# Antibody contacts with a mycobacterial TetR family regulator

The target was a TetR family transcriptional regulator from Mycobacteriaceae.

Target sequence: MSARPEPQAAGTRRSQSRPARTTKLSREAIVNAALTFLDREGWDALTINALANQLGTKGPSLYNHVDSLDDLRRTVRMRVIDDIIEMLNTVGAGRTRDDAVSVMASAYRSYAHHHPGRYSAFTRMPFGGTTPSTRLPPERPPDP

Starting antibody Fv, numbered sequentially along each chain: VH: EVQLVESGGGLVKPGGSLKLSCAASGFTFSKYLMSWVRQTPEKRLEWVAMITKKGGGKYYPDSVKGRFTISRDNAKNTLYLQMSSLRSEDTAMYYCARDPLDIGLDYWGQGTLVTVSA VL: DIQMTQSPASQSASLGESVTITCLASQTINKWVAWYQQKPGKSPQLLIYAADQLADGVPSRFSGSGSGTKFSFKISSLQAEDFVSYYCQQDLIEVYTFGGGTKLEIK

Computed backbone of the complex, before any changes:
Amino acid sequence: MSARPEPQAAGTRRSQSRPARTTKLSREAIVNAALTFLDREGWDALTINALANQLGTKGPSLYNHVDSLDDLRRTVRMRVIDDIIEMLNTVGAGRTRDDAVSVMASAYRSYAHHHPGRYSAFTRMPFGGTTPSTRLPPERPPDP
Amino acid sequence: EVQLVESGGGLVKPGGSLKLSCAASGFTFSKYLMSWVRQTPEKRLEWVAMITKKGGGKYYPDSVKGRFTISRDNAKNTLYLQMSSLRSEDTAMYYCARDPLDIGLDYWGQGTLVTVSA
Amino acid sequence: DIQMTQSPASQSASLGESVTITCLASQTINKWVAWYQQKPGKSPQLLIYAADQLADGVPSRFSGSGSGTKFSFKISSLQAEDFVSYYCQQDLIEVYTFGGGTKLEIK
Repeated sequence: MSARPEPQAAGTRRSQSRPARTTKLSREAIVNAALTFLDREGWDALTINALANQLGTKGPSLYNHVDSLDDLRRTVRMRVIDDIIEMLNTVGAGRTRDDAVSVMASAYRSYAHHHPGRYSAFTRMPFGGTTPSTRLPPERPPDP
Repeated sequence: EVQLVESGGGLVKPGGSLKLSCAASGFTFSKYLMSWVRQTPEKRLEWVAMITKKGGGKYYPDSVKGRFTISRDNAKNTLYLQMSSLRSEDTAMYYCARDPLDIGLDYWGQGTLVTVSA
Repeated sequence: DIQMTQSPASQSASLGESVTITCLASQTINKWVAWYQQKPGKSPQLLIYAADQLADGVPSRFSGSGSGTKFSFKISSLQAEDFVSYYCQQDLIEVYTFGGGTKLEIK
């Protein structure tokens, strides 16, 4: 459900004529909504339509910001990877190597405990690359 | 001015194949989702395919899934529909249509006729 | 699939009158309905989207309303060029579906 009707802001049109500037549909908003979705429903339930429901919009509208379910999943996975790396760098900063490894292992286990759905996105498939573009799929133009 | 021009229609026997083309001009083709919609002799409108901006997503109703393949060449501003295993019920005028964000199918071509007859 | 039941299939009216065409969705589609006009021998043209938004260049005598499962399309003060066919369409999910159409005829 996209723009919720404005209660009698009578005569106020829709079409996000005046979006609240806080929840505009964007690639970033879609990824953030997907992280929340993963916490609640898990990785296997992630579909374009389910995420659109959570965002209050229609499924086709998401395609203006992502090119496919695979594109969405890849983007979300990269975001989870980036978030984990940032967390590990933060907790390990300024420590000796052995202490950093210990703290990072604890943070990693804590993350998996508190975000099992996001953790599944990270571990779901054999994932060699840790950077977003390391294993870009070969179907960049999906020709018939 | 937005223009969509279909071509490639014709008479084909059941079981045959045909590839439709749609030439787009007057807008940045790669920024729009595109659809194929057909109109039967009974004047019913049926959506038959949609493709995302970069071609990563392709979607079909069950009636044509497995038989039709939508594709696009953004360098040539051209949309395609490969039809195979054609049946008499596939006889229709085939339109390509532009599908912008949150607006319906806002521009349609003039159509190309496909007739499937023994 | 979401089915769109459009009624009536045909309707007669006189110049200057108003008509209303209805579409019923088989499940809630919020406001995600579009309305198209089709003149004989031409392709459909978008008139209304998101239930009540006029497409660019569409005269204000055309209007739409509704939400959930019931949607209405109204033409006020019918003009000669309005006696053509009209279709509703849901675009909530990617298996788009159309109503069966309404042919509007001059009395």

All structures and changes in binding described here came from computation, and none was measured.

## Heavy CDR-H2 beside target Tyr63 and Asp67

The first mutant, heavy Y59F, was predicted to be a stronger binder than the starting antibody and became the working design. Heavy Tyr59 had both rested against target Tyr63 and hydrogen-bonded to it. Phenylalanine, which lacks the hydroxyl, kept only the packing. As the complex readjusted, heavy Met50 left target Tyr63 and the backbone of light Asp91 gained a hydrogen bond to target Lys58. The aromatic ring therefore appeared sufficient here.

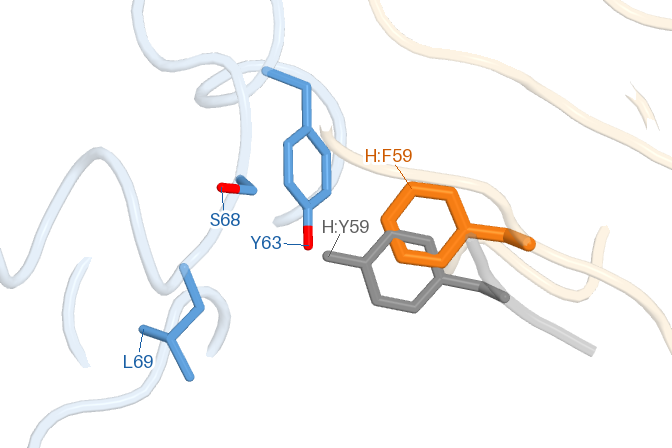
Heavy Y59F is shown with target Tyr63, Ser68 and Leu69, with the old side chain in gray, the new one in orange and the target residues in blue. These views use one predicted model apiece and draw its polar contacts as dashes; the discussion ignores those that don't recur across predictions.

Heavy K54T was predicted to be harmful and was not kept. Lys54 had lain against target Asp67 and bonded to it through the backbone, whereas threonine bonded through its side chain. Although heavy Leu33 gained contact with target Asn64, heavy Thr52 lost its packing against target Tyr63 and its bond to the Asp67 backbone, and heavy Lys53 lost its backbone bond to Asp67. The short, branched side chain probably disturbed the way the loop enclosed the aspartate.

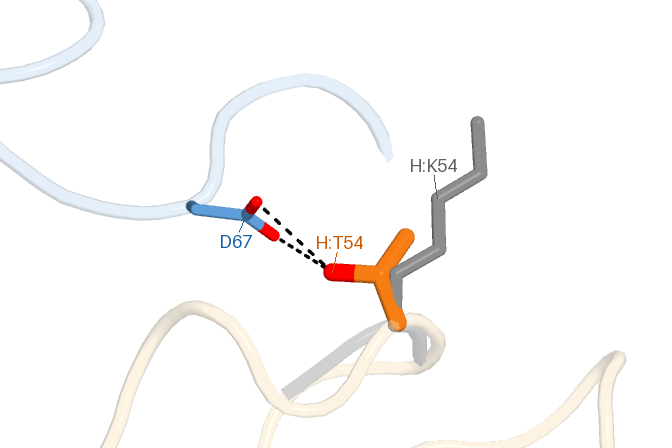
Heavy K54T is shown beside target Asp67, with the old binder superimposed on the new pose.

## The CDR3 loops along target Lys58 to Asn64

The heavy L101H swap in CDR-H3 was expected to leave binding about the same, so leucine stayed. Leu101 had touched target Pro60, Ser61, Tyr63 and Asn64, with its backbone bonded to target Lys58. Histidine retained the contacts with Ser61 and Asn64 and added a hydrogen bond to the latter. Target Lys58 also lost its contact with light Leu92 and its bond to the light Asp91 backbone. The new polar interaction may have roughly offset these losses.

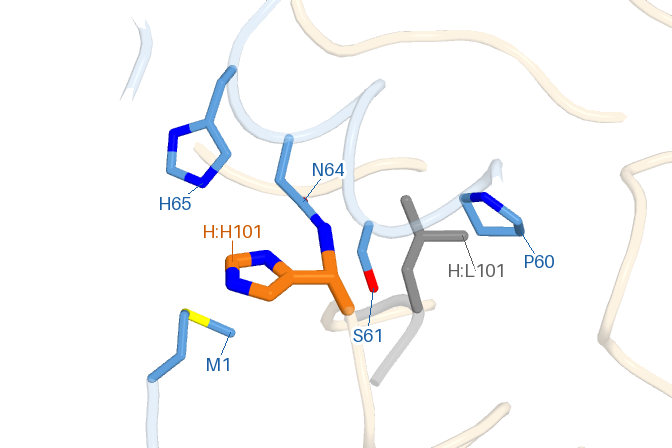
Heavy L101H is shown with target Met1, Pro60, Ser61, Asn64 and His65, with the old binder overlaid on the new pose.

A double mutant, heavy P100K/light L92M, was predicted to be harmless but no improvement, and neither swap was retained. In CDR-H3, the Pro100 backbone had bonded to target Asn64, while lysine found no lasting partner. In CDR-L3, methionine exchanged the packing of Leu92 against target Lys58 for a main-chain bond with target Gly59. Light Trp32 gained contact with target Thr57, and light Asp91 traded its backbone bond to Lys58 for packing. The effects of the two swaps could not be separated.

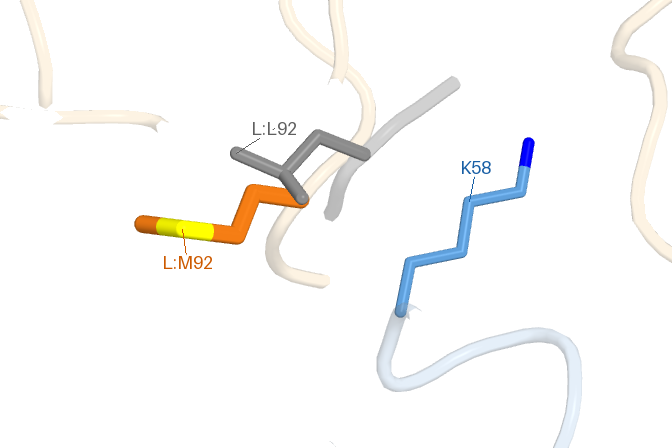
Light L92M is shown beside target Lys58.

## The CDR-H2 turn around target Asp67

With heavy K54N, the antibody was expected to be a much weaker binder, and the swap was discarded. No reliable arrangement of the complex emerged, so the fate of the Lys54 contacts with target Asp67 was unknown. Since asparagine and threonine are both short and neutral, their results suggested that the length or positive charge of lysine suited this acidic neighbor.

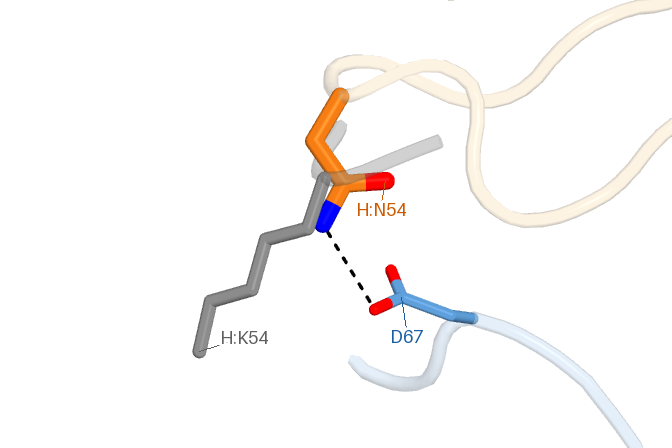
Heavy K54N is shown beside target Asp67.

Heavy T52W was predicted to be very harmful and was also dropped. Thr52 had fitted against target Tyr63 and Asp67, hydrogen-bonding to both the side chain and the backbone of the aspartate. The mutant could not be placed on the target with confidence. A plausible explanation was that tryptophan removed a useful hydroxyl and brought a large ring into a confined space.

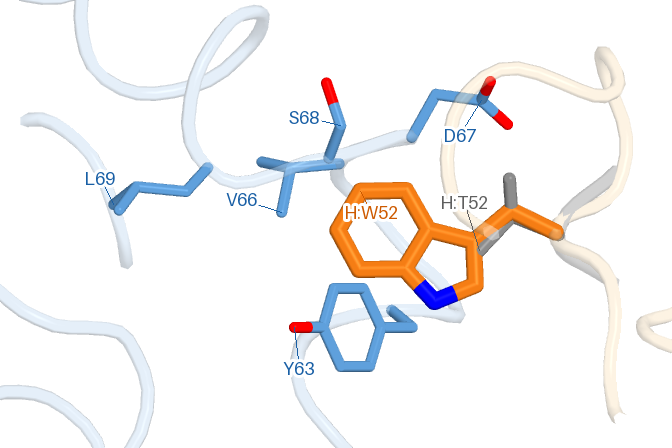
Heavy T52W is superimposed on the earlier design's pose, among target Tyr63, Val66, Asp67, Ser68 and Leu69.

## CDR-H3 and CDR-L1 near target Ser61 and Lys58

Heavy L101G gave a mutant expected to be a much stronger binder, and it joined Y59F in the working design. Glycine gave up the broad packing of leucine and its backbone bond to target Lys58, but its main chain bonded to both the backbone and the side chain of target Ser61. In the altered pose, heavy Leu33 reached target Pro60, heavy Met50 returned to target Tyr63, and the heavy Ile103 backbone bonded to Lys58. Heavy Asp102 lost its bond to Ser61, as did the light Asp91 backbone to Lys58.

Because the similarly bulky histidine had made little difference, the benefit probably came from removing the side chain, which could have let the loop bend and approach Ser61 more closely.

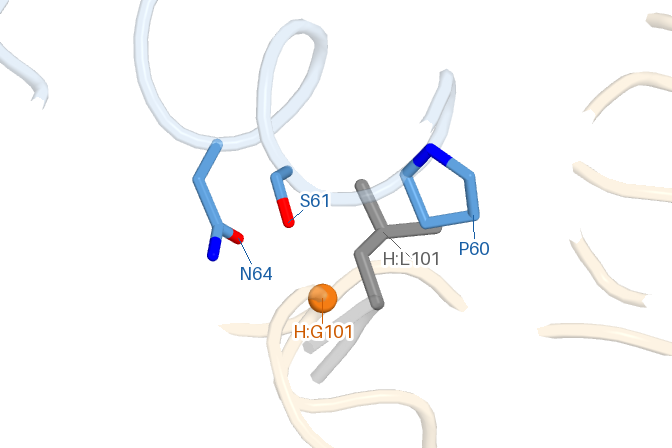
Heavy L101G is shown with target Pro60, Ser61 and Asn64, with the old binder placed on the new pose.

In CDR-L1, light W32H was predicted to be harmful, and tryptophan was retained. Trp32 had covered target Thr57 and Lys58, but the smaller histidine ring reached only Lys58. The recently gained contacts of heavy Met50 and Ile103 also disappeared. A broad aromatic face seemed better suited to spanning these adjacent target residues.

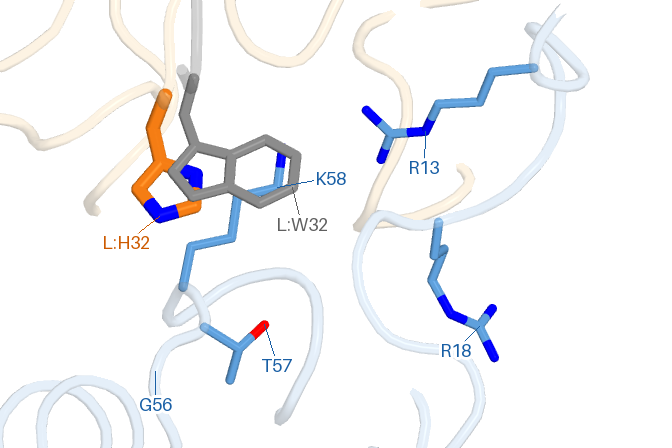
Light W32H is shown with target Arg13, Arg18, Gly56, Thr57 and Lys58.

## Heavy CDR-H2 beside target Asn64

The conservative swap heavy K53R was predicted to be neutral and was not adopted. Despite some movement of the complex, arginine behaved as lysine had: it lay against target Asn64, bonded to that residue's backbone, and used its own backbone to bond to target Asp67. Either long, basic side chain apparently served.

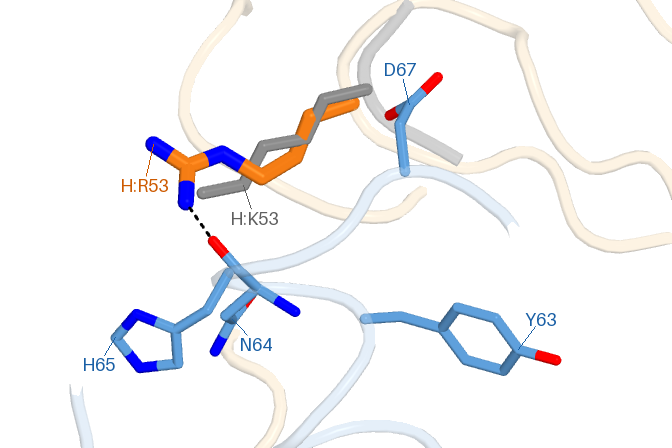
Heavy K53R is shown with target Tyr63, Asn64, His65 and Asp67.

## The periphery and light CDR-L3

No appreciable change in binding was expected from light D56Y, which left the working design as it was. Neither aspartate nor tyrosine at this CDR-L2 position made a persistent contact with the target, consistent with its tolerance of a change in both size and charge.

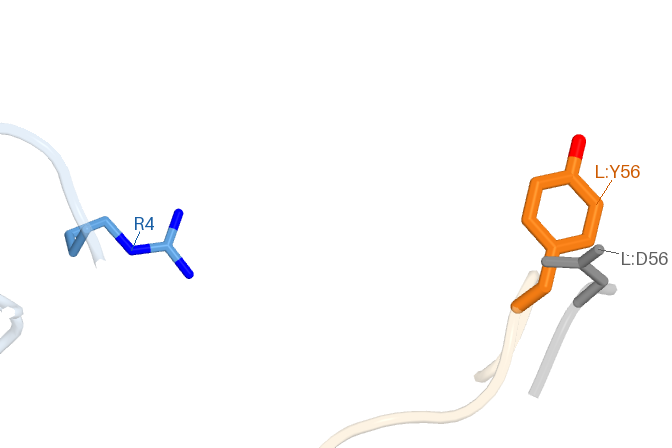
Light D56Y is shown with target Arg4.

Heavy D106L, in CDR-H3, was predicted to be harmless, with no advantage to carry forward. Position 106 had no stable target partner before or after the swap. Heavy Asp102 regained its hydrogen bond to target Ser61, but this brought no evident benefit.

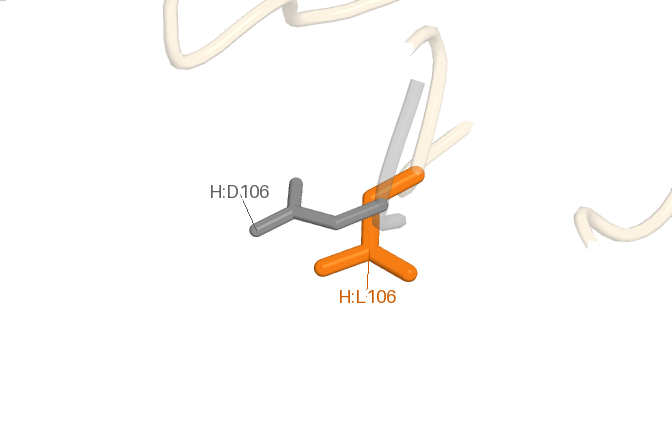
Heavy D106L is shown with no target residue near enough to draw.

The pair light D56Y/I93T was predicted to be helpful, and both swaps entered the working design. Tyr56 still made no steady contact, while Thr93 in CDR-L3 lay against target Asn49, as isoleucine had. The gains came next door, where light Glu94 formed a hydrogen bond to Asn49 and settled against target Tyr63. Meanwhile, heavy Met50 left Tyr63, and target Lys58 lost its bond to the heavy Ile103 backbone and its packing with light Leu92.

Since D56Y alone had been neutral in the same background, I93T was the likelier contributor, perhaps because a smaller, more polar residue let the loop reposition. It was not examined alone, however, so a joint effect remained possible.

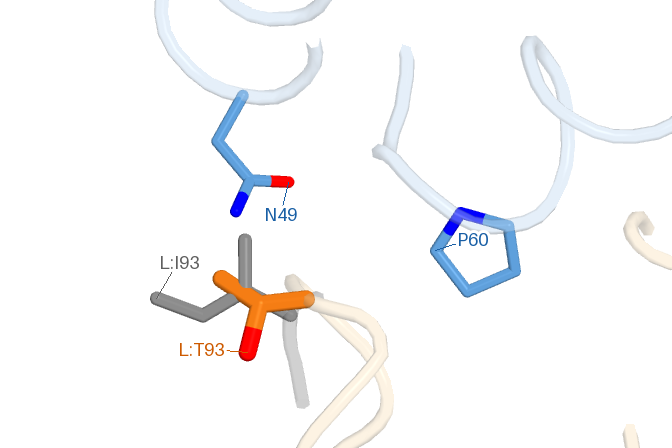
Light I93T is shown with target Asn49 and Pro60, with the old binder overlaid on the new pose.

## Heavy CDR-H2 and the base of CDR-H3

The heavy T52R mutant was expected to be a far weaker binder and was rejected. Arginine formed a salt bridge with target Asp67, bonded to the backbones of target Tyr63, Asn64 and Val66, and packed along the same stretch. However, the hydrogen bonds from Thr52 to Asp67 were gone, as were those from the backbones of heavy Lys53 and Lys54. Heavy Leu33 also lost contact with Tyr63. Together with the tryptophan result, this suggested that a large residue at position 52 disrupted the loop's fit around Asp67, even when its charge was complementary.

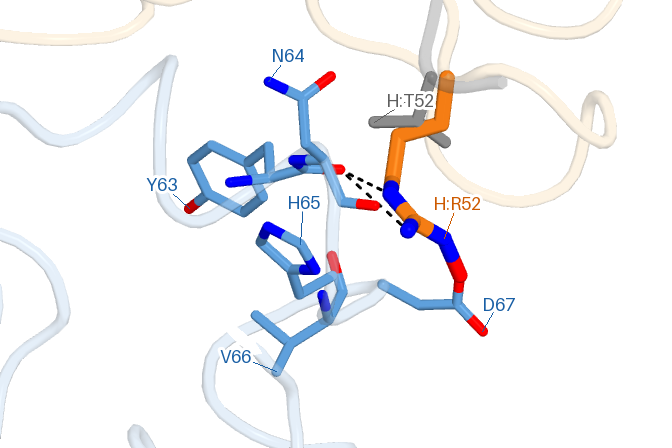
Heavy T52R is shown with target Tyr63, Asn64, His65, Val66 and Asp67, with the old binder superimposed on the new pose.

Heavy D106L, repeated in the updated working design, was again predicted to be neutral and was left out. The pose moved, but neither aspartate nor leucine engaged the target consistently.

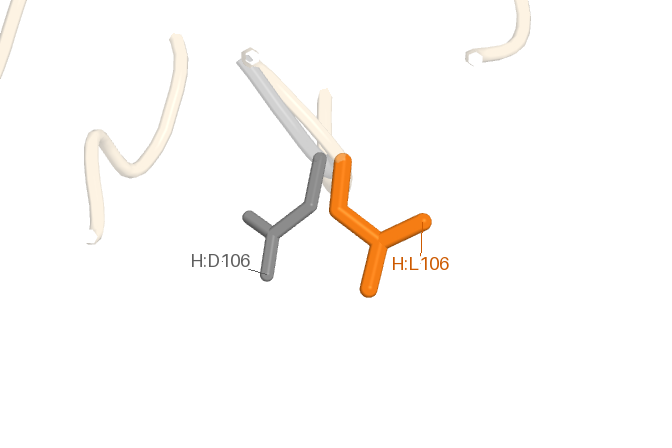
Heavy D106L is shown without target residues, as none lay close enough to draw.

## The interface as a whole

The best design combined heavy Y59F/L101G with light D56Y/I93T. Its interface was modelled with confidence, and it was expected to be a much stronger binder than the starting antibody.

Final sequence: VH: EVQLVESGGGLVKPGGSLKLSCAASGFTFSKYLMSWVRQTPEKRLEWVAMITKKGGGKFYPDSVKGRFTISRDNAKNTLYLQMSSLRSEDTAMYYCARDPGDIGLDYWGQGTLVTVSA VL: DIQMTQSPASQSASLGESVTITCLASQTINKWVAWYQQKPGKSPQLLIYAADQLAYGVPSRFSGSGSGTKFSFKISSLQAEDFVSYYCQQDLTEVYTFGGGTKLEIK

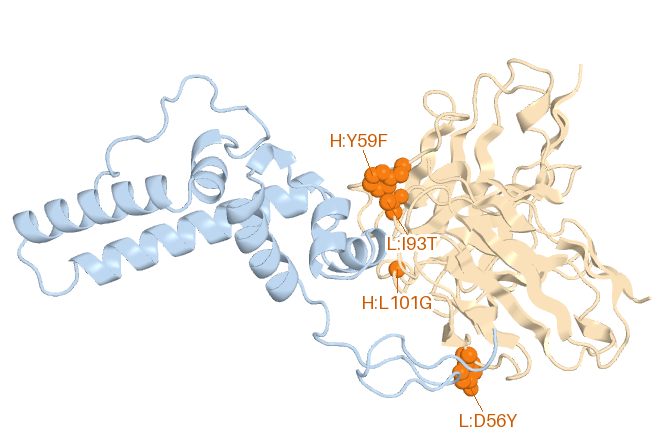
The final complex is shown with the target in pale blue, the binder in pale orange and the side chains that differ from the start as orange spheres.

The predictions favored a binder that brought its loop backbones close to the target. Around target Asp67, this meant a small, hydrogen-bonding threonine at heavy 52, lysine or arginine at heavy 53, and lysine at heavy 54, with the main chain from heavy Lys53 to Gly57 supplying hydrogen bonds. Opposite target Ser61, it meant glycine at heavy 101, the swap with the largest predicted benefit.

Aromatic packing supported these polar contacts, with phenylalanine preferred at heavy 59 against target Tyr63 and tryptophan at light 32 across target Thr57 and Lys58. The favored model also paired light Asp91 with Lys58 in a salt bridge and placed light Thr93 and Glu94 at target Asn49, although neither acidic residue was varied. Light 56 and heavy 106 made little difference on their own. The predictions argued against bulky residues at heavy 52, short neutral ones at heavy 54 and a smaller ring at light 32, and against new side-chain contacts gained at the cost of the backbone bonds to target Asp67.